The starting design is a 63-residue minibinder modelled against an SDR family NAD(P)-dependent oxidoreductase from Rhizobium.

Target: MSRLSNMVTAVTDGGRGIGREIALQQAREGAKVAVLARTATEIEETVSLIEEEGGEAIAVSADLIGLAAVESAFTRVASELGPIDILINNHGSFQGFGPAWDCDPLVWWRDVEINLRGTFNTCRTAAPMMLAHGRAGS

Starting design: DEELIHVIVGNKNGELYSLTLEADEFAAEKVVEFAAAIANGDFDEEEILEIVKSILDDEEDDQ

Predicted starting complex, target first:
């Protein structure tokens, strides 16, 4: 029995690694999957893998630190798959870590922007949609 | 130390539940378990908390 049948899920950084596995496993459970990341080729590959197993998915290329890009991406997800039920924030970056006196500060700040701003952007965009989706008519 | 995954799931009553997971090889299974528990709507808040504790405690039982 598919545990997530007909649910719509958005997975950030689902183009490889654990994000791809999260996307694949939700699709195997019957979810419609939107895979979001900056690199189109990787997320398109994840979509192809899902479709080869008989699942439904779309690839949405977006830079998550840009609020307008995130808003456009989630609007597209809602239009093509339906209202979002599940949001997976997996878009962490750890490329600038090192001793504070030796790290490249621009790379370090980029990690912070991806980890914090990206999460804020996806949550503030998706949460109203998810709340509205669950509401019964009053 | 490990990277984190933030999971947010809405139920049919317009309520949102969240879970933060370590990005390890068990994360995909835990996402499905959490999402299924919320989406099916069979559990109240106390039962959901017990499910979350079980999901998180499975990592600690292997010492």
């Amino acid at each position: 029995m598919s545990r997530l049948s007909n649910m719509v899920t958005a997975v950030t950084d689902g183009g490889r690694g654990i994000g791809r596995e999260i996307a694949l496993q939700q699709a195997r459970e019957g979810a419609k999957v939107a895979v979001l990341a900056r690199t189109a080729t990787e997320i398109e590959e994840t979509v192809s893998l899902i479709e080869e197993e008989g699942g439904e998915a779309i690839a949405v290329s977006a830079d998550l630190i840009g609020l307008a890009a995130v808003e456009s991406a989630f609007t597209r997800v809602a239009s093509e798959l339906g209202p979002i039920d599940i949001l997976i924030n997996n878009h962490g970056s750890f490329q600038g870590f090192g001793p504070a006196w030796d790290c490249d500060p621009l790379v370090w700040w980029r990690d912070v922007e991806i980890n914090l701003r990206g999460t804020f952007n996806t949550c503030r965009t998706a949460a109203p949609m998810m709340l509205a989706h669950g509401r019964a008519g009053s | 130390d490990e990277e984190l995954i933030h999971v947010i799931v809405g139920n049919k009553n317009g309520e949102l539940y969240s879970l933060t997971l370590e990005a390890d090889e068990f994360a995909a299974e835990k996402v499905v378990e959490f999402a299924a528990a919320i989406a099916n709507g069979d559990f109240d808040e106390e039962e959901i908390l017990e499910i979350v504790k079980s999901i998180l405690d499975d990592e600690e039982d292997d010492q």

The binder's first strand pairs with a target strand, with backbone hydrogen bonds from His6, Ile8 and Gly10 to target Asn89, Leu87 and Asp85. Its first helix lies across target Ile22, Gln25 and Gln26, while Leu16 on its second strand meets target Ala127, Met130 and Leu131. All structures and outcomes here are computed, and none has been checked by experiment.

Replacements always refer to the binder. Each variant is built on the working design, the best so far.

## Variant 1: both strands

In the presence of p.Glu3Met, p.Ile5Val, p.Val9Phe and p.Leu16Met, predicted binding appears greatly diminished. Originally, Ile5, Val9 and Leu16 all rest against hydrophobic target residues. The variant cannot be placed reliably on the target, so no new contacts are available to explain the loss.

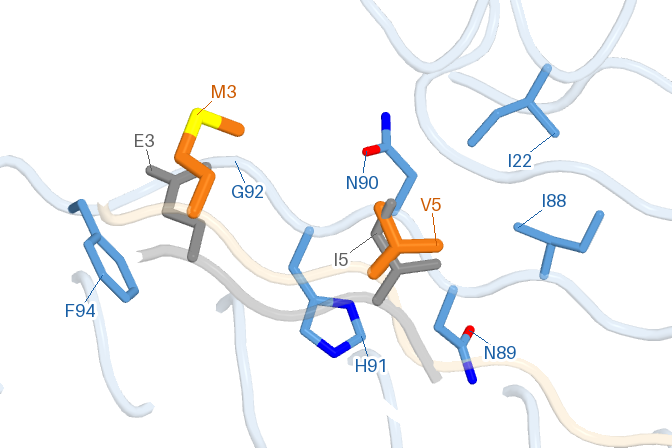
Binder p.Ile5Val and p.Glu3Met near target Ile22, Asn90 and Phe94, with old side chains gray, new ones orange and target residues blue. Only one of the repeated predictions is pictured each time, with dashes for its possible hydrogen bonds; the text counts only contacts that most of the models share.

## Variant 2: two acidic loop residues

Together, p.Glu3Arg and p.Asp24Glu sharply weaken predicted binding. Arg3 forms hydrogen bonds to target Asn90, where Glu3 only grazed the adjacent loop, and residue 24 remains peripheral. However, binder Ile5, Ala27 and Ala28 each lose a contact with the target helix, which may outweigh the new bonds.

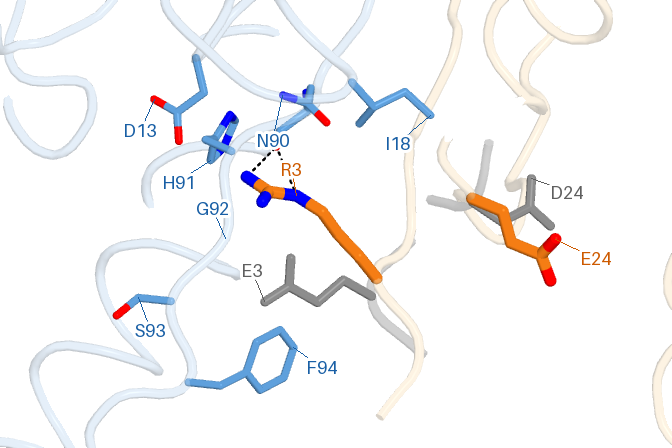
p.Glu3Arg and p.Asp24Glu with target Ile18, Asn90 and Phe94.

## Variant 3: strand and helix

For the p.His6Asn and p.Val31Tyr variant, predicted affinity falls steeply. Asn6 keeps the backbone pairing with target Asn89 and adds another hydrogen bond to it. Val31 touched target Ile22, Gln26 and Ile88, but Tyr31 reaches only Ile22, suggesting that the ring fits poorly between helix and strand.

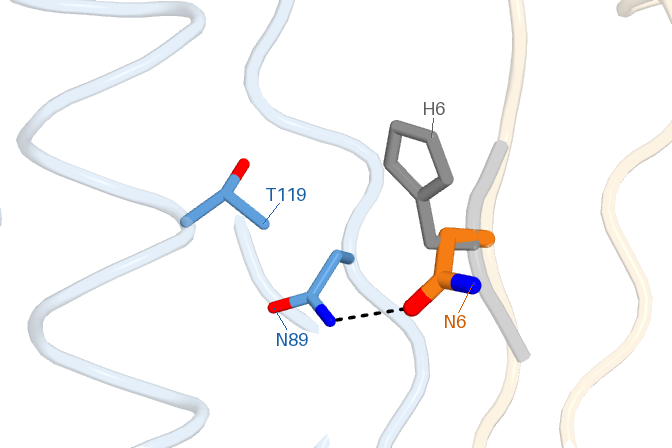
p.His6Asn with target Asn89 and Thr119.

## Variant 4: adjacent alanines

Comparing p.Ala27Leu plus p.Ala28Gly with the working design, the predicted advantage goes to the working design. Residue 27 switches from target Ile18 to Ile22. Gly28 gives up alanine's packing against target Glu21, Ile22 and Gln25, and glycine may also destabilize the binder's helix.

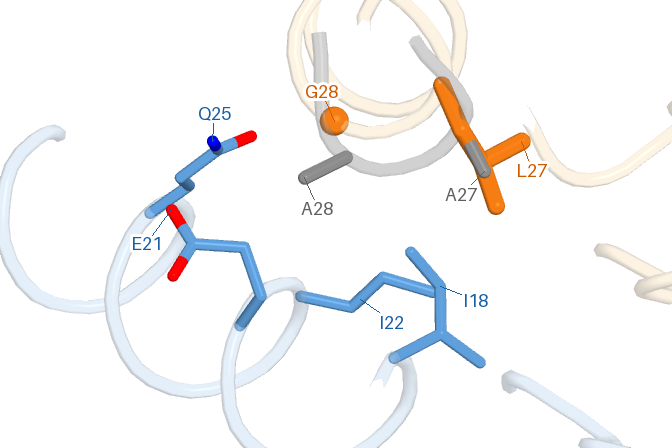
p.Ala27Leu and p.Ala28Gly with target Ile18, Glu21, Ile22 and Gln25.

## Variant 5: positions 6 and 24

With p.His6Asp and p.Asp24Thr present, predicted binding appears enhanced. Asp6 retains the backbone bond to target Asn89 but trades packing there for packing and a hydrogen bond with target His91, a plausible partner for a carboxylate. Thr24, like Asp24, merely brushes target Ile18. The contacts point to position 6, though its effect is not isolated. Both replacements enter the working design.

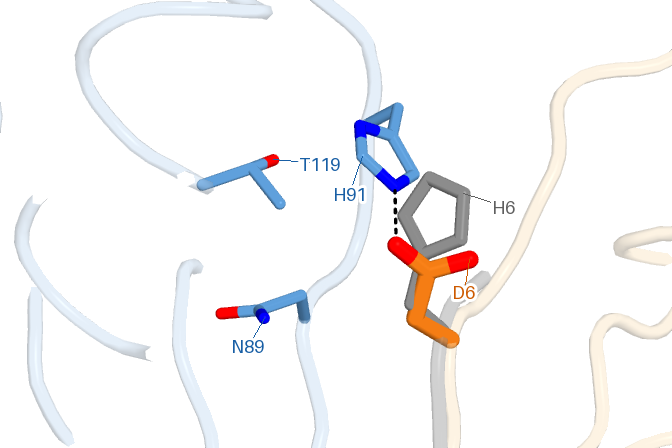
p.His6Asp with target Asn89, His91 and Thr119.

## Variant 6: two tyrosines

The pair p.Val9Tyr and p.Ala35Tyr greatly weakens predicted binding. Both original side chains lie against target Ile86, and the variant has no dependable bound arrangement. Two large rings may overcrowd this shared site.

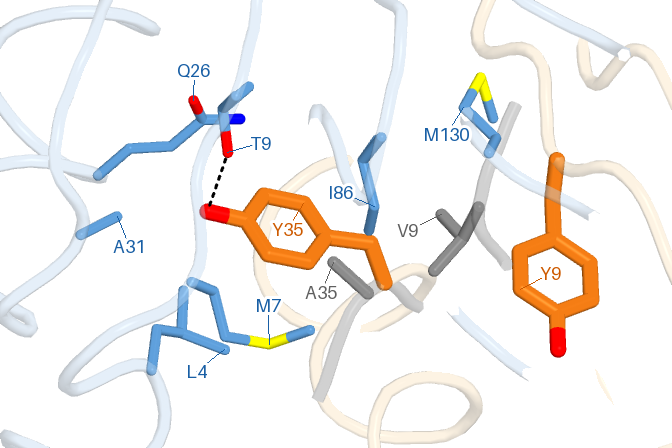
p.Val9Tyr and p.Ala35Tyr around target Met7, Gln26 and Ile86.

## Variant 7: the periphery

With p.Glu3Trp, p.Gly14Val, p.Ala23Val and p.Glu33Asn, predicted affinity falls. Residue 3 moves from target Gly92 to Ile18, Val14 loses glycine's light contacts, and Val23 stays marginal. Asn33 gains a hydrogen bond to target Arg3. Elsewhere, binder Ile5, Leu16 and Ala27 each lose a hydrophobic contact, which the gains apparently do not offset.

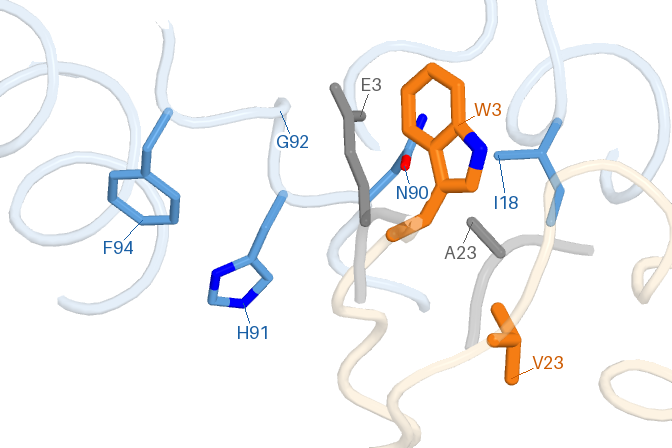
p.Glu3Trp and p.Ala23Val with target Ile18, Gly92 and Phe94.

## Variant 8: along the helix

Set against the working design, p.Glu33Asp with p.Asn40Ser gives a predicted near tie and is not adopted. Asp33 forms a salt bridge with target Arg3, where Glu33 had no stable partner, while Ser40 loses a faint contact with that arginine. Salt bridges at an interface edge often add little because water competes for both charges.

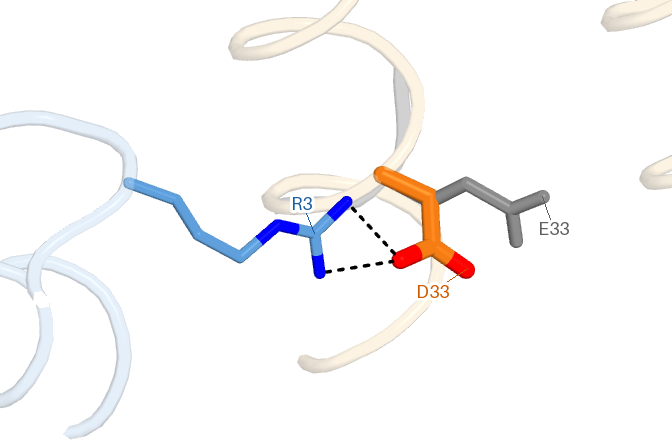
p.Glu33Asp with target Arg3.

## Variant 9: two branched side chains

In the presence of p.Ile8Asp and p.Val32Ala, predicted binding appears diminished. Asp8 keeps its backbone bond but loses isoleucine's packing against target Leu87 and Met130. Ala32 only skims target Leu4, Gln25, Gln26 and Glu29, all of which valine contacted closely. A charge beside a hydrophobic patch and a shortened side chain could each be costly.

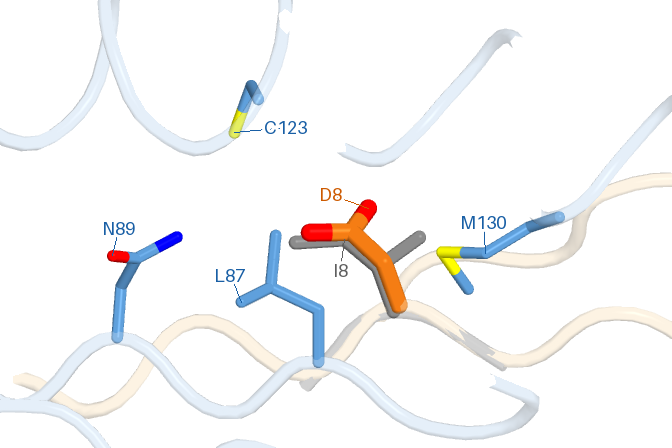
p.Ile8Asp with target Leu87, Asn89, Cys123 and Met130.

## Variant 10: around the strand's start

The combination of p.Glu3Ser, p.Leu4Pro, p.Asp6Glu and p.Asn40Ser improves predicted binding. Ser3 keeps the contact with target Gly92, adds Phe94 and hydrogen-bonds to the backbone of Ser93. Pro4 and Glu6 give up their predecessors' bonds to target His91, while Ser40 has no lasting contact. Binder Val31 regains target Ile88, a contact lost in variant 5. A better fit to the target loop may contribute, but credit cannot be divided. All four are carried forward.

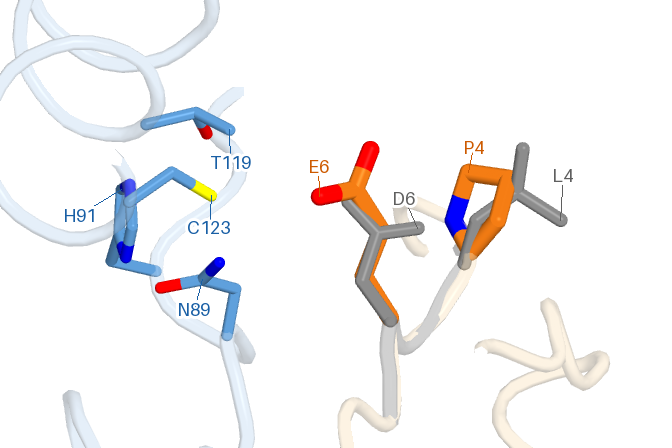
p.Asp6Glu and p.Leu4Pro with target Asn89, His91 and Thr119.

## Variant 11: terminus, loop and helix

For the variant with p.Asp1Lys, p.Glu2Tyr, p.Thr24Ile and p.Val31Phe, predicted affinity falls sharply. The first two residues lose glancing contacts with target Phe94, and Ile24 remains peripheral. Phe31, like tyrosine earlier, keeps target Ile22 but loses Gln26 and Ile88, again suggesting too much bulk.

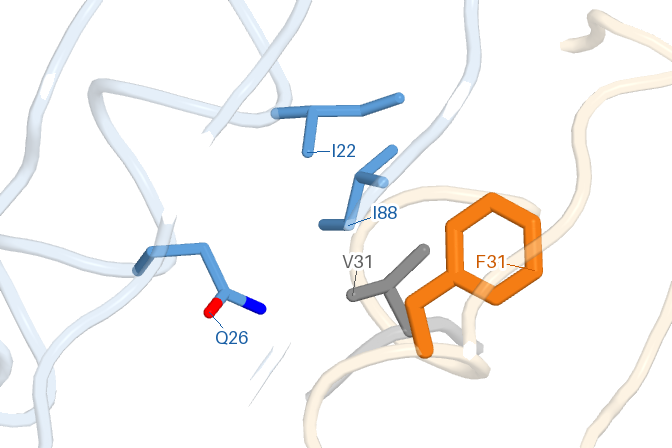
p.Val31Phe with target Ile22, Gln26 and Ile88.

## Variant 12: four scattered positions

Between the working design and a variant with p.Glu2Arg, p.Glu6Asp, p.Leu16Ala and p.Val31Phe, the predicted advantage lies heavily with the working design. Arg2 stays marginal, and Asp6 keeps its backbone bond while adding packing on target Asn89. Ala16 gives up nearly all of leucine's contact with target Ala127, Met130 and Leu131, and Phe31 again loses two partners. These hydrophobic losses are the likelier causes.

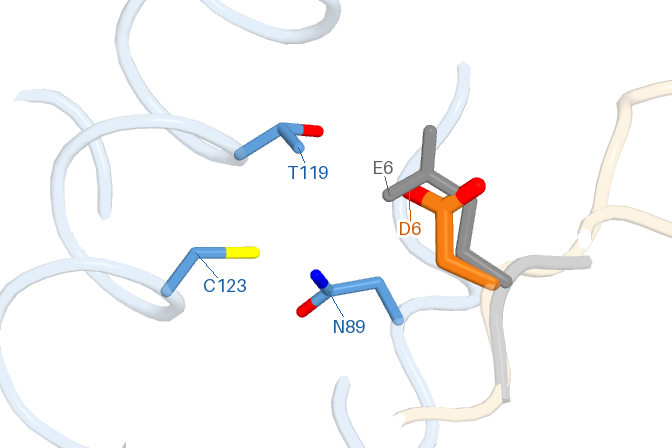
p.Glu6Asp with target Asn89, Thr119 and Cys123.

## Variant 13: positions 2 and 36

With p.Glu2Asp and p.Ala36Leu, predicted binding appears diminished. Asp2 loses a slight contact with target Phe94, while Leu36 lies against target Arg3 as alanine did. Binder Val7, Val31 and Val32 each lose a contact, so the larger side chain may displace the helix.

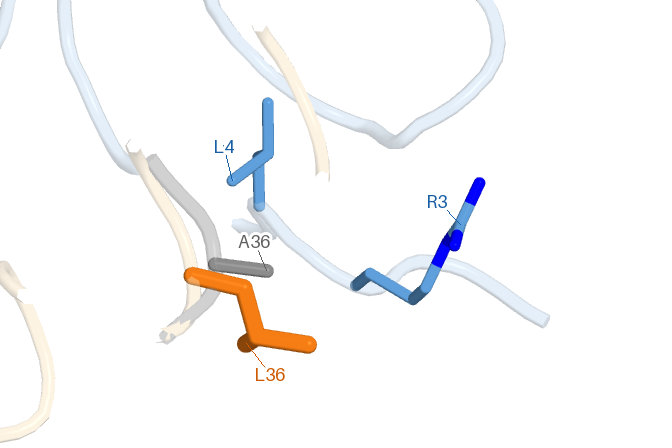
p.Ala36Leu with target Arg3 and Leu4.

## Variant 14: across the binding face

Together, p.Ser3Ala, p.Ile5Arg, p.Leu16Ile and p.Ala28Trp greatly weaken predicted binding. Ala3 loses serine's hold on the target loop, and the charged Arg5 abandons target Ile22. Ile16 and Trp28 keep their predecessors' partners, but binder Val31 and Val32 pull away from target Gln26, perhaps to accommodate the tryptophan.

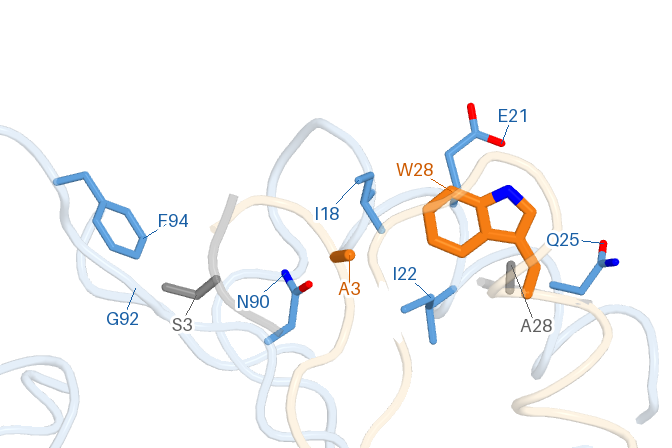
p.Ala28Trp and p.Ser3Ala with target Glu21, Ile22, Gln25, Gly92 and Phe94.

## Variant 15: polar positions

For the p.Ser3Glu, p.Glu6Asn, p.Thr24Asp and p.Asp44Thr variant, predicted affinity falls. Glu3 still contacts target Gly92 and Phe94 but lacks serine's bond to Ser93. Asn6 adds a hydrogen bond to target Asn89, and the other two positions change little. The missing loop bond or the lost charge at position 6 may matter.

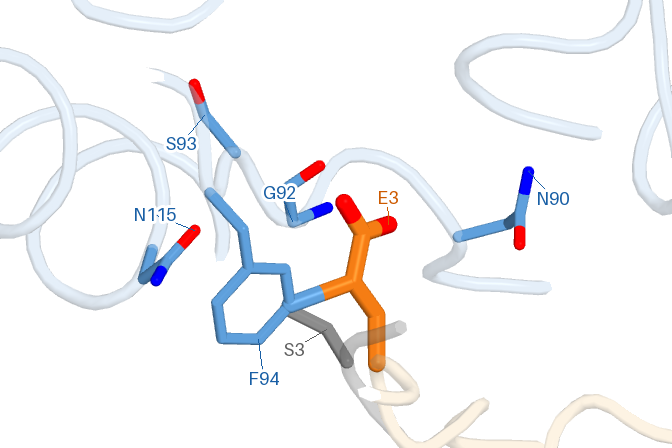
p.Ser3Glu with target Gly92, Ser93 and Phe94.

## Variant 16: two leucines

Comparing p.Pro4Leu plus p.Ala39Leu with the working design gives roughly a predicted tie, and neither is kept. Leu4, like proline, just grazes target Asn89. Leu39 keeps target Met7 and also reaches Ile86, while binder Ser3 loses target Gly92. Small gains and losses may cancel.

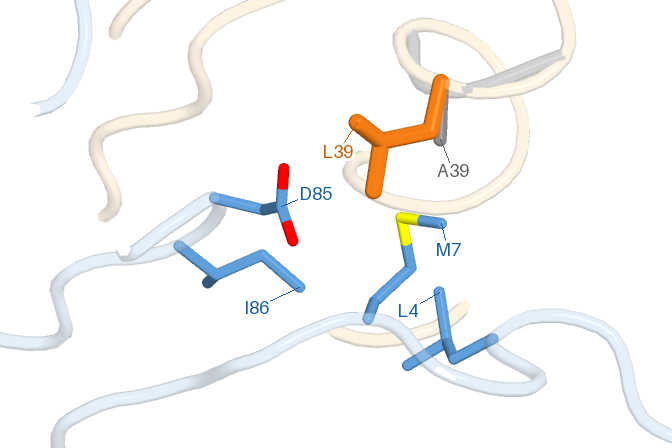
p.Ala39Leu with target Met7, Asp85 and Ile86.

## What the target favors

The best design is variant 10, which is predicted to bind far better than the start and has a confidently modelled interface. Relative to the start, it carries p.Glu3Ser, p.Leu4Pro, p.His6Glu, p.Asp24Thr and p.Asn40Ser.

Final design: DESPIEVIVGNKNGELYSLTLEATEFAAEKVVEFAAAIASGDFDEEEILEIVKSILDDEEDDQ

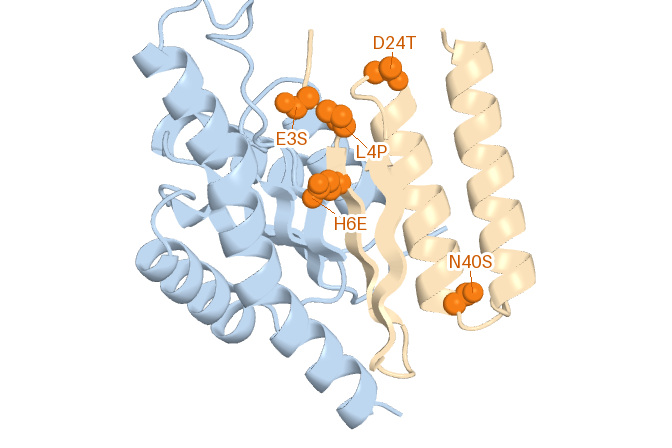
The final complex, with the target pale blue, the binder pale orange and side chains that differ from the start as orange spheres.

Because replacements came in groups, preferences at single positions remain inferences. The predictions favor a binder strand paired through residues 6, 8 and 10 with target Asn89, Leu87 and Asp85. Its Ile5, Val7, Ile8 and Val9 provide aliphatic packing against target Ile22, Ile88, Leu87 and Ile86, with Leu16 covering the target patch around Met130. Serine at binder position 3 suits the target's Gly92 to Phe94 loop, and both improvements place an acidic residue at position 6.

On the binder helix, the predictions favor compact side chains: valine at 31 and 32, and alanine at 28, 35 and 36, although position 39 appears to tolerate leucine. They argue against aromatic rings at 9, 28, 31 and 35, charges at 5 and 8, and shortening residues 16 or 32. Above all, they disfavor trading this close hydrophobic fit for extra polar contacts at the edge.